The target is a lipocalin family protein from Dysgonomonas.

Target sequence: MKNISLLLLIPFFMLLSCSDDNSESPDNTNPVLNLTNEQIAGTYTLSRATDRNDNPINLGCDLSKITYEFKADGSALHKRCSQDYNDHTWKRDKDKITIYGDGIMGDGQNYKLQINSTNKNIELVLVSSTEIVIYSRN

Starting binder sequence: MKTIIEKLRAKSKEEAKRIIRERQERILKEYGDKVLMTEVLYQKDKNPYHLIVYVRIENPGEDGQLEITVEVEVD

This is the structural model for those sequences.
């Protein structure tokens, strides 16, 4: 709702006509539902790769060298250390992001799309039985 | 970190994916819940398909991790 004012009004769109205050009940459980694919597109950098006991998983290079670049057309570029993997795609269903290899849906990896409440970064979060993986974009 | 690399060839993308899944299944059976993380990585124009698996092991002198890479090049 607030973003419509940004499209048609002065850049000071934070002037909210709803008279809402941060104490009003905006739904903070799933704020990402209002993002478009164009807004989701961007570069996500690996910020966490650990086991379930918070021990780091050694990936052979700094986490800062591991990224997914999502493009609005649904393509994705994965950079891993000094290698590029350019045959991936992504799709969004509500707060679920699926990253596919070779554009084939059967091999997809699921992430939860969320906004970190502390730093406001957009995050892709995977929690499995063995690992916790977070990609972040600020 | 200790690294093991297996390099294979396939006649098609479908065969390459089958090989990747078969190897992933074998690694999961061998290592079970010691498998930390698995990635299947796809590259169209430069490198073959990659399966990379990270495993917790008891390996003195290293960080207790093994990286297993399976590369499958498509003809």
């Amino acid at each position: 709702m607030k973003n419509i004012s940004l499209l048609l009004l002065i850049p000071f769109f934070m002037l909210l006509s709803c008279s809402d205050d941060n104490s009003e009940s905006p739904d903070n459980t799933n704020p990402v539902l209002n993002l478009t694919n164009e807004q989701i597109a961007g570069t996500y950098t690996l910020s966490r790769a650990t086991d379930r006991n918070d021990n780091p998983i050694n990936l052979g290079c700094d986490l800062s060298k591991i990224t997914y670049e999502f493009k609005a057309d649904g393509s994705a570029l994965h950079k891993r250390c000094s290698q590029d993997y350019n045959d991936h795609t992504w799709k969004r269903d509500k707060d679920k992001i699926t990253i596919y290899g070779d554009g084939i849906m059967g091999d997809g990896q699921n992430y939860k799309l969320q906004i970190n409440s502390t730093n406001k970064n957009i995050e892709l979060v995977l929690v499995s039985s063995t690992e916790i993986v977070i990609y972040s974009r600020n | 970190m200790k690294t093991i690399i297996e390099k294979l060839r396939a006649k098609s993308k479908e065969e390459a994916k089958r090989i990747i899944r078969e190897r992933q299944e074998r690694i999961l059976k061998e290592y079970g819940d010691k498998v930390l993380m698995t990635e299947v990585l796809y590259q169209k124009d430069k490198n073959p398909y990659h399966l990379i698996v990270y495993v917790r092991i008891e390996n003195p002198g290293e960080d207790g991790q093994l990286e297993i890479t399976v590369e499958v090049e498509v003809d």

All structures and binding changes here come from computer predictions, and none has been measured.

Design 1 makes four mutations in the binder: R21T, L36F, K44R and E67G. On strand 2, L36 rests against target I57 and hydrogen-bonds to the backbone of T130. Loop residue K44 contacts target N86 and D87, E67 grazes target L59 and R80, and R21 has no steady partner. Together, the mutations leave the binder's predicted hold far looser than at the start. No reliable complex emerges, so the cause could be crowding by the phenylalanine, a strand loosened by glycine, or either of the other changes.

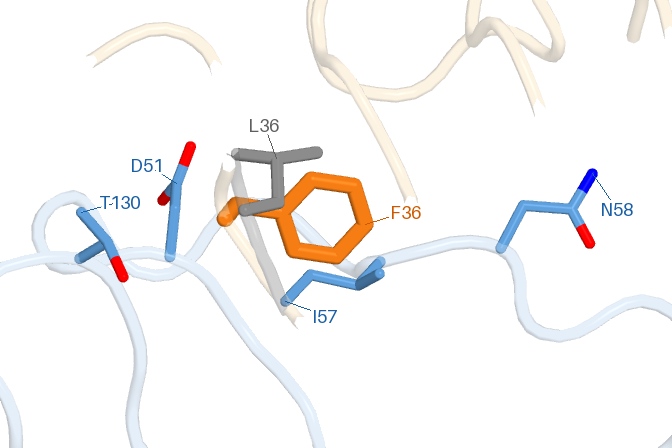
L36F laid onto the starting pose near target I57 and T130, with the old side chain gray, the new one orange and target residues blue. These views use one predicted model apiece and draw its polar contacts as dashes; the text follows the consensus of the predictions, so the two can differ.

Design 2 tries E39D and Q43E on strand 2. Binder E39 forms a salt bridge with target R80, while Q43 lies against target Y85 and hydrogen-bonds to the backbone of D84. With this pair, the binder is predicted to hold the target much less firmly, and its placement is again uncertain. Both changes look conservative, but aspartate may be too short to reach R80, and glutamate puts a negative charge near target D84 and D87.

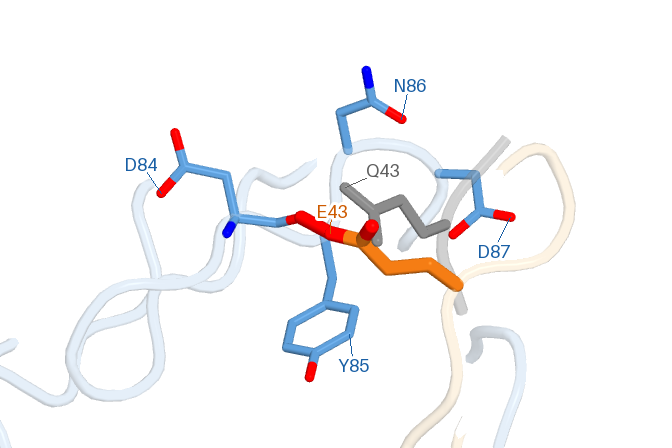
Q43E beside target D84, Y85, N86 and D87.

Design 3 carries D33N, at a binder loop position that only brushes target T130. The modelled complex appears more stable than the starting one, making this the best design so far. N33 has no steady partner, and binder Y49 loses its hydrogen bond to target D102, so the contacts do not explain the gain. Removing a negative charge may simply suit a site rich in aspartates.

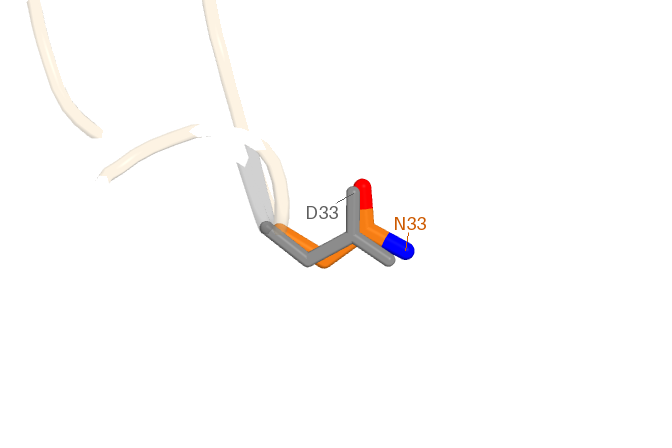
D33N, with no target residue close enough to be drawn.

Design 4 adds P48I and E67I. Binder P48, on strand 3, has no steady target contact, and E67, on strand 4, sits just within reach of target L59 and R80. The pair is predicted to improve binding, and both mutations are kept. I48 makes no lasting contact, but I67 now settles against L59, a more natural partner for isoleucine than for glutamate. Helix residues K17 and I20 also meet target M105, while Y42 loses its backbone hydrogen bonds to the target. Added hydrophobic contact is a plausible reason, though neither mutation can be credited separately.

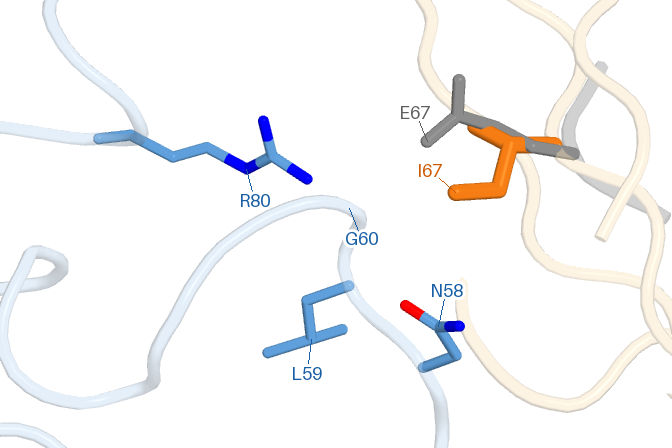
E67I near target N58, L59, G60 and R80.

Design 5 tests L28K, at a position on the binder's helix with no steady target contact. It seems to leave predicted affinity intact and is not adopted. The lysine finds no partner either, which probably explains the tolerance, although binder L41 loses touch with target H78 and binder H50 with target Y85.

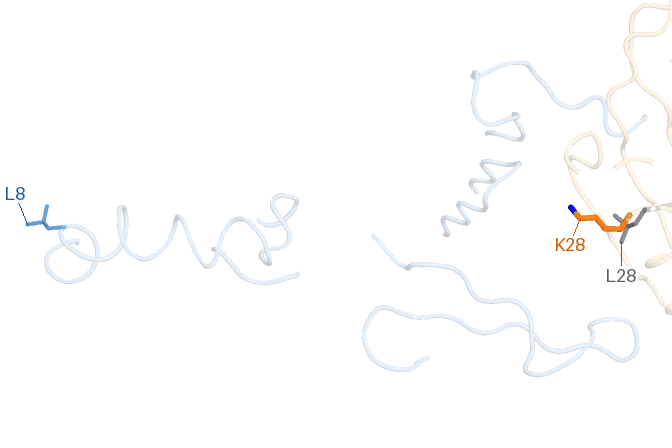
L28K with target L8.

Design 6 makes Y54D on strand 3. The binder's tyrosine lies against target I57 and L59 and hydrogen-bonds to R80. This mutation renders the binder far less sticky in the prediction, with no dependable pose. Aspartate might seem a good match for R80, but it is probably too short to replace that bond, and it offers two hydrophobic residues a charge in place of a ring. As the only mutation here, it marks Y54 as a key position.

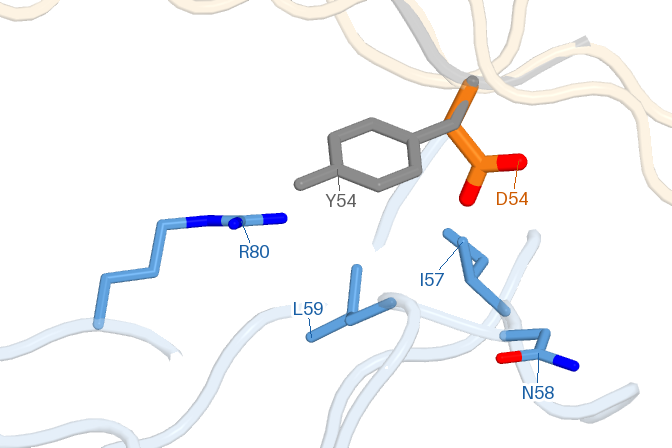
Y54D laid onto the earlier pose near target I57, L59 and R80.

Design 7 makes I52V, also on strand 3, where the binder's isoleucine leans on target R80. The predicted hold is looser than in the best design so far. Valine, one carbon smaller, has no steady contact with the target. That carbon probably matters because the long stem of an arginine offers a nonpolar surface to a side chain able to reach it.

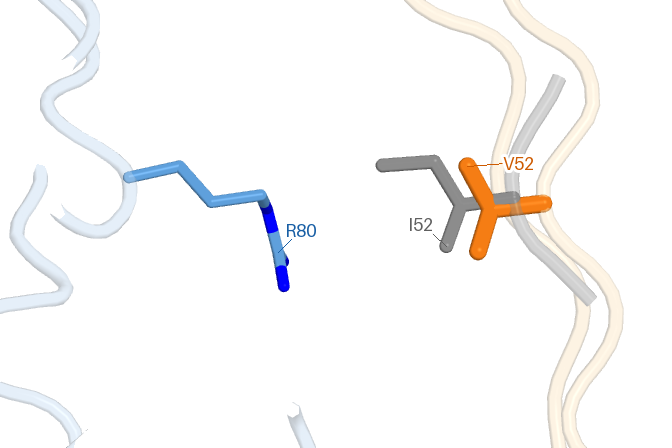
I52V beside target R80.

Design 8 tries L41V on strand 2, where the binder's leucine touches target H78 and Y85. The binder is predicted to hold the target less firmly. V41 keeps Y85 but loses H78, and the salt bridges from binder K13 and K17 to target D102 disappear, though E39 gains a hydrogen bond to H78. The cost may come from this wider rearrangement more than from side-chain size.

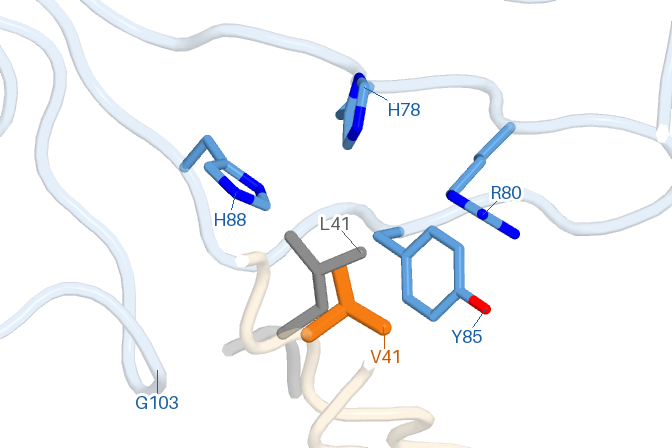
L41V near target H78, Y85 and H88.

Design 9 combines L8V, L28K, H50R and Q65S. Binder L8 and L28 have no steady target contact. On strand 3, H50 touches and hydrogen-bonds to target Y85, and on strand 4, Q65 touches target N58 and bonds to its backbone. The modelled complex appears more stable than the best design so far, and all four mutations are carried forward. R50 keeps a hydrogen bond to Y85, S65 still touches N58 without the backbone bond, and binder M37 gains target L59, while L41 loses H78. Arginine's charge may suit the acidic surroundings. L28K was neutral alone, so the gain probably involves the other three, but the contacts do not single one out.

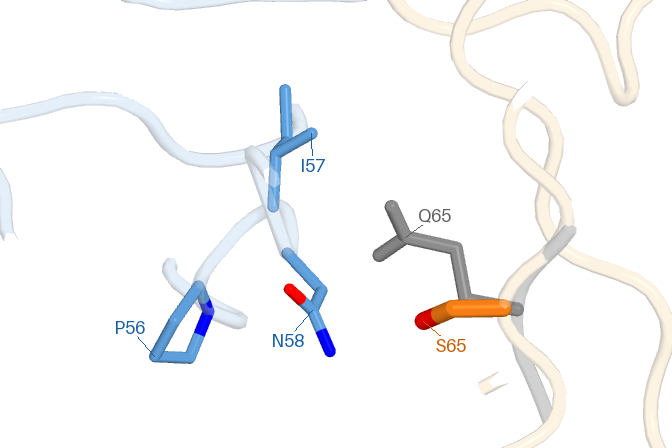
Q65S beside target P56, I57 and N58.

Design 10 changes neighbors on strand 2 with L41P and Y42F. Binder L41 now touches only target Y85, and Y42 lies against target D87 and D102. The pair is predicted to impair binding. Both new residues keep those contacts, and F42 adds a backbone hydrogen bond to D87, but binder M37 loses L59 and E39 no longer nestles against R80. Proline may distort the strand, or the tyrosine hydroxyl may be missed between the two aspartates.

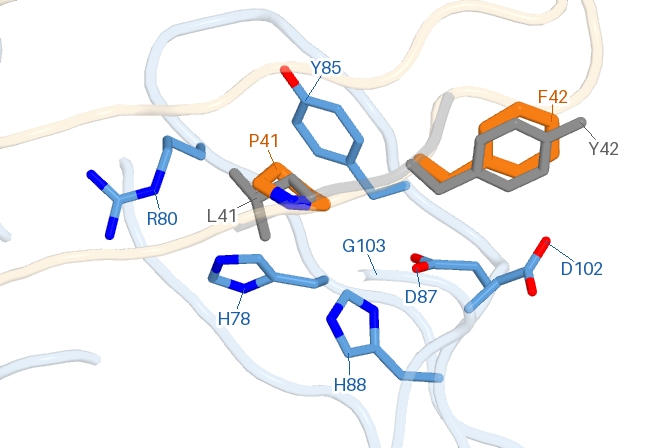
L41P and Y42F near target Y85, D87 and D102.

Design 11 makes L41G, removing the binder side chain that rests on target Y85. Predicted affinity seems about unchanged, and the leucine stays. G41 only skims target Y85, D87 and H88, but binder Y42 gains a backbone hydrogen bond with N86, and K17 regains its salt bridge to D102. These may compensate. Bulk is apparently not essential at 41 in this background, so the valine and proline results could reflect how those residues shape the strand.

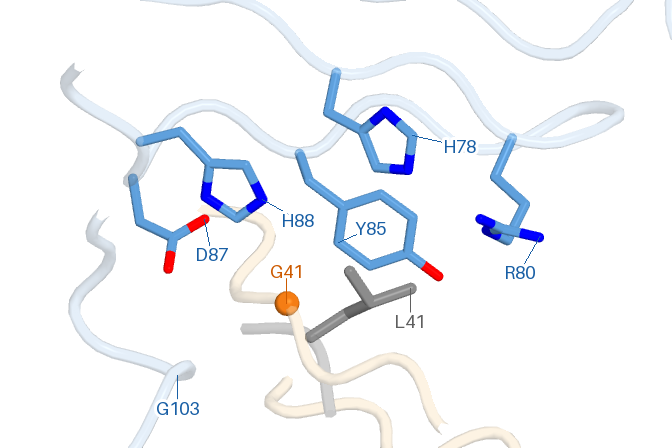
L41G near target Y85, D87 and H88.

Design 12 brings I20L, V40A, Y42R and S65E. Binder I20 touches target M105, V40 touches G103, Y42 spans D87 and D102, and S65 meets N58. The mutations render the binder much less sticky in the prediction. Yet L20 keeps M105, A40 shifts to D102, R42 forms a salt bridge with D87, and E65 bonds to the backbone of N58. Elsewhere, binder M37, E39 and Q43 lose close contact with target L59, R80 and Y85, respectively. The new polar bonds may not make up for a poorer fit along strand 2.

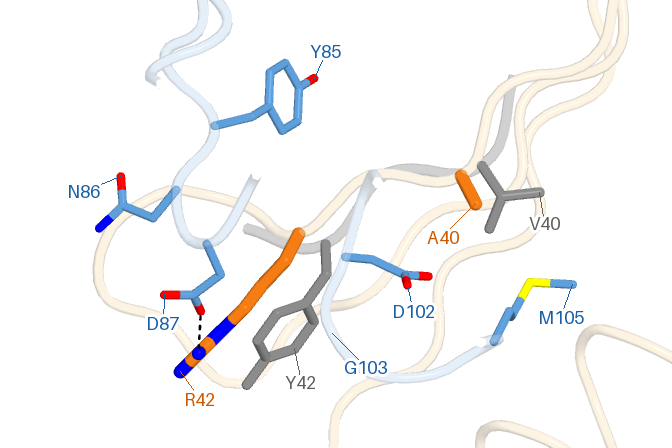
Y42R and V40A near target D87, D102, G103 and M105.

Design 13 pairs Y42Q with I67V, altering the binder's ring against target D87 and D102 and its isoleucine against L59. The predicted hold is far looser than in the best design so far. Q42 keeps only D102, and V67 loses L59 and merely grazes N58. Each replacement gives up nonpolar surface, at separate parts of the site, and either could be responsible.

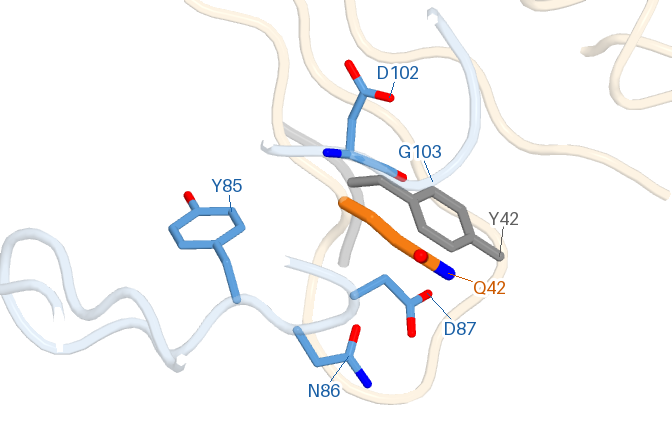
Y42Q near target D87, D102 and G103.

Design 14 carries M37R, Y42R, R56K and I67V. On strand 2, binder M37 touches target L59 and E131, and Y42 touches D87 and D102. On strand 3, R56 forms a salt bridge with target D51 and bonds to the backbone of P56, while I67 rests on L59. The binder is predicted to hold the target far less firmly. R37 and R42 form salt bridges with E131 and D87, but R37 also comes close to the like charge of target R80. K56 has no steady partner, and neither R37 nor V67 holds L59. Repulsion and lost contacts probably outweigh the new charge pairs.

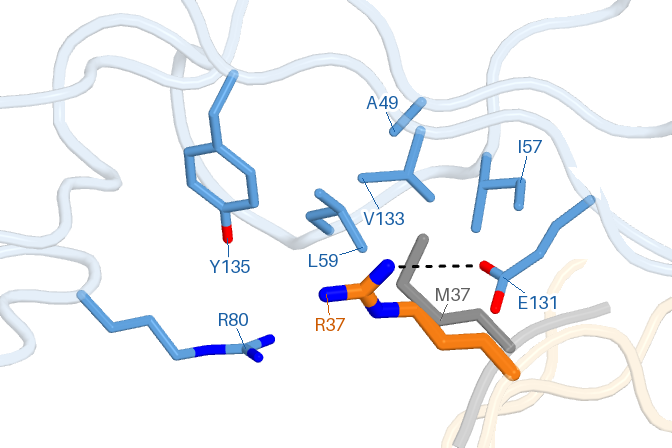
M37R near target L59, R80 and E131.

Design 15 combines V8F, M37A, Y42R and S65E. Binder V8 has no steady target contact, M37 meets target L59 and E131, Y42 meets D87 and D102, and S65 meets N58. The modelled complex appears much less stable than the best design so far, and its geometry is too uncertain to read. Alanine probably cannot cover L59 as methionine does. Every design that removes the ring at 42 has fared badly, though always with other mutations present.

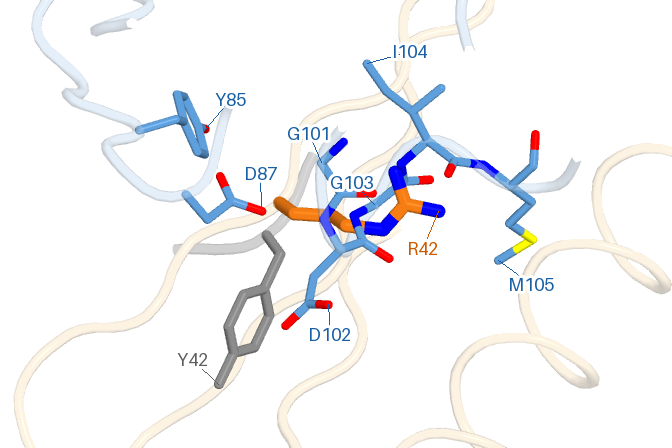
Y42R laid onto the earlier pose near target D87, D102 and G103.

Design 16 makes R21A, V40L, L41R and Y49G. Binder R21 brushes target M105, V40 touches G103, L41 touches Y85, and Y49, on strand 3, covers D102 and G103. The set is predicted to impair binding severely, leaving no trustworthy pose. Glycine at 49 removes a whole ring, leucine may crowd G103, and arginine at 41 could be repelled by target R80. Their separate effects are unknown.

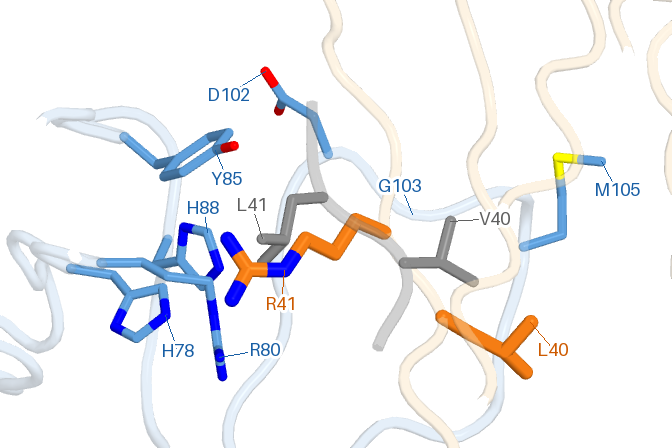
L41R and V40L laid onto the earlier pose near target R80, Y85 and G103.

Design 17 tries Q43E, Y54Q, D63F and S65Q. Binder Q43 now hydrogen-bonds to target Q83 and lies on Y85, Y54 engages I57, L59 and R80, loop residue D63 hydrogen-bonds to N58, and S65 touches N58. The combination seems to diminish predicted affinity sharply. E43 hardly reaches its partners, Q54 keeps only I57, and F63 has no steady contact, although Q65 bonds to the backbone of target P56 and N58. Losing Y54 is a likely contributor, given design 6, and Q43E has now appeared in two heavy losses.

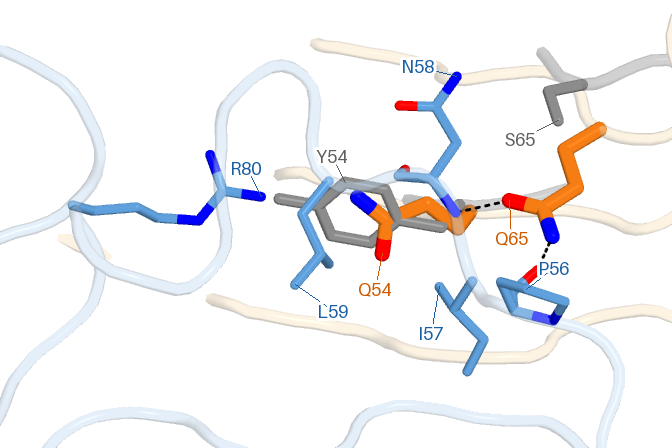
Y54Q and S65Q near target I57, N58, L59 and R80.

The best design overall is design 9, which carries L8V, L28K, D33N, P48I, H50R, Q65S and E67I. It is predicted to bind far better than the starting binder, with a confidently modelled interface.

Final binder sequence: MKTIIEKVRAKSKEEAKRIIRERQERIKKEYGNKVLMTEVLYQKDKNIYRLIVYVRIENPGEDGSLIITVEVEVD

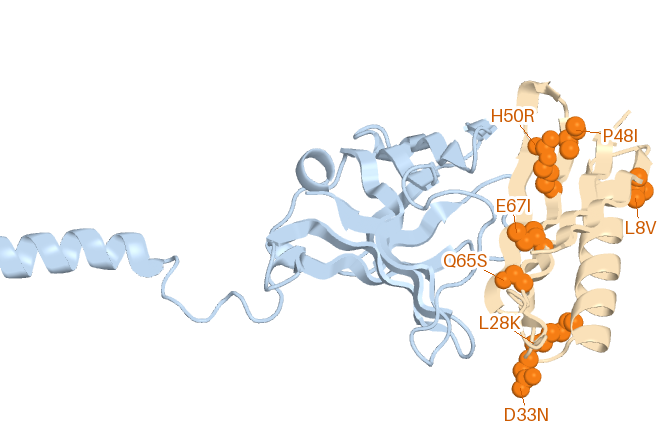
The final complex, with the target pale blue, the binder pale orange and the side chains that differ from the start as orange spheres.

The predictions favor a binder that covers target I57 and L59 with sizeable nonpolar side chains, here L36, M37, Y54 and I67. Tyrosine at 54 has the clearest support, serving both that patch and target R80. Binder E39 supplies R80's salt bridge, and isoleucine is preferred over valine at nearby 52.

Along the target's acidic loops, the predictions favor rings at binder 42 and 49, a neutral glutamine at 43, and K13 paired with target D102, with R50 bonding to Y85. At the other side, binder R56 pairs with target D51 and D63 bonds to N58. These preferences are less certain, since the positions were changed only in groups or not at all. Binder 28 tolerates lysine, and 41 tolerates glycine, though valine there was unfavorable in an earlier background.

The predictions argue against shortening side chains that reach target L59 or R80, placing positive charge beside R80, adding negative charge near D84 and D87, and trading a well-seated ring or nonpolar side chain for a salt bridge.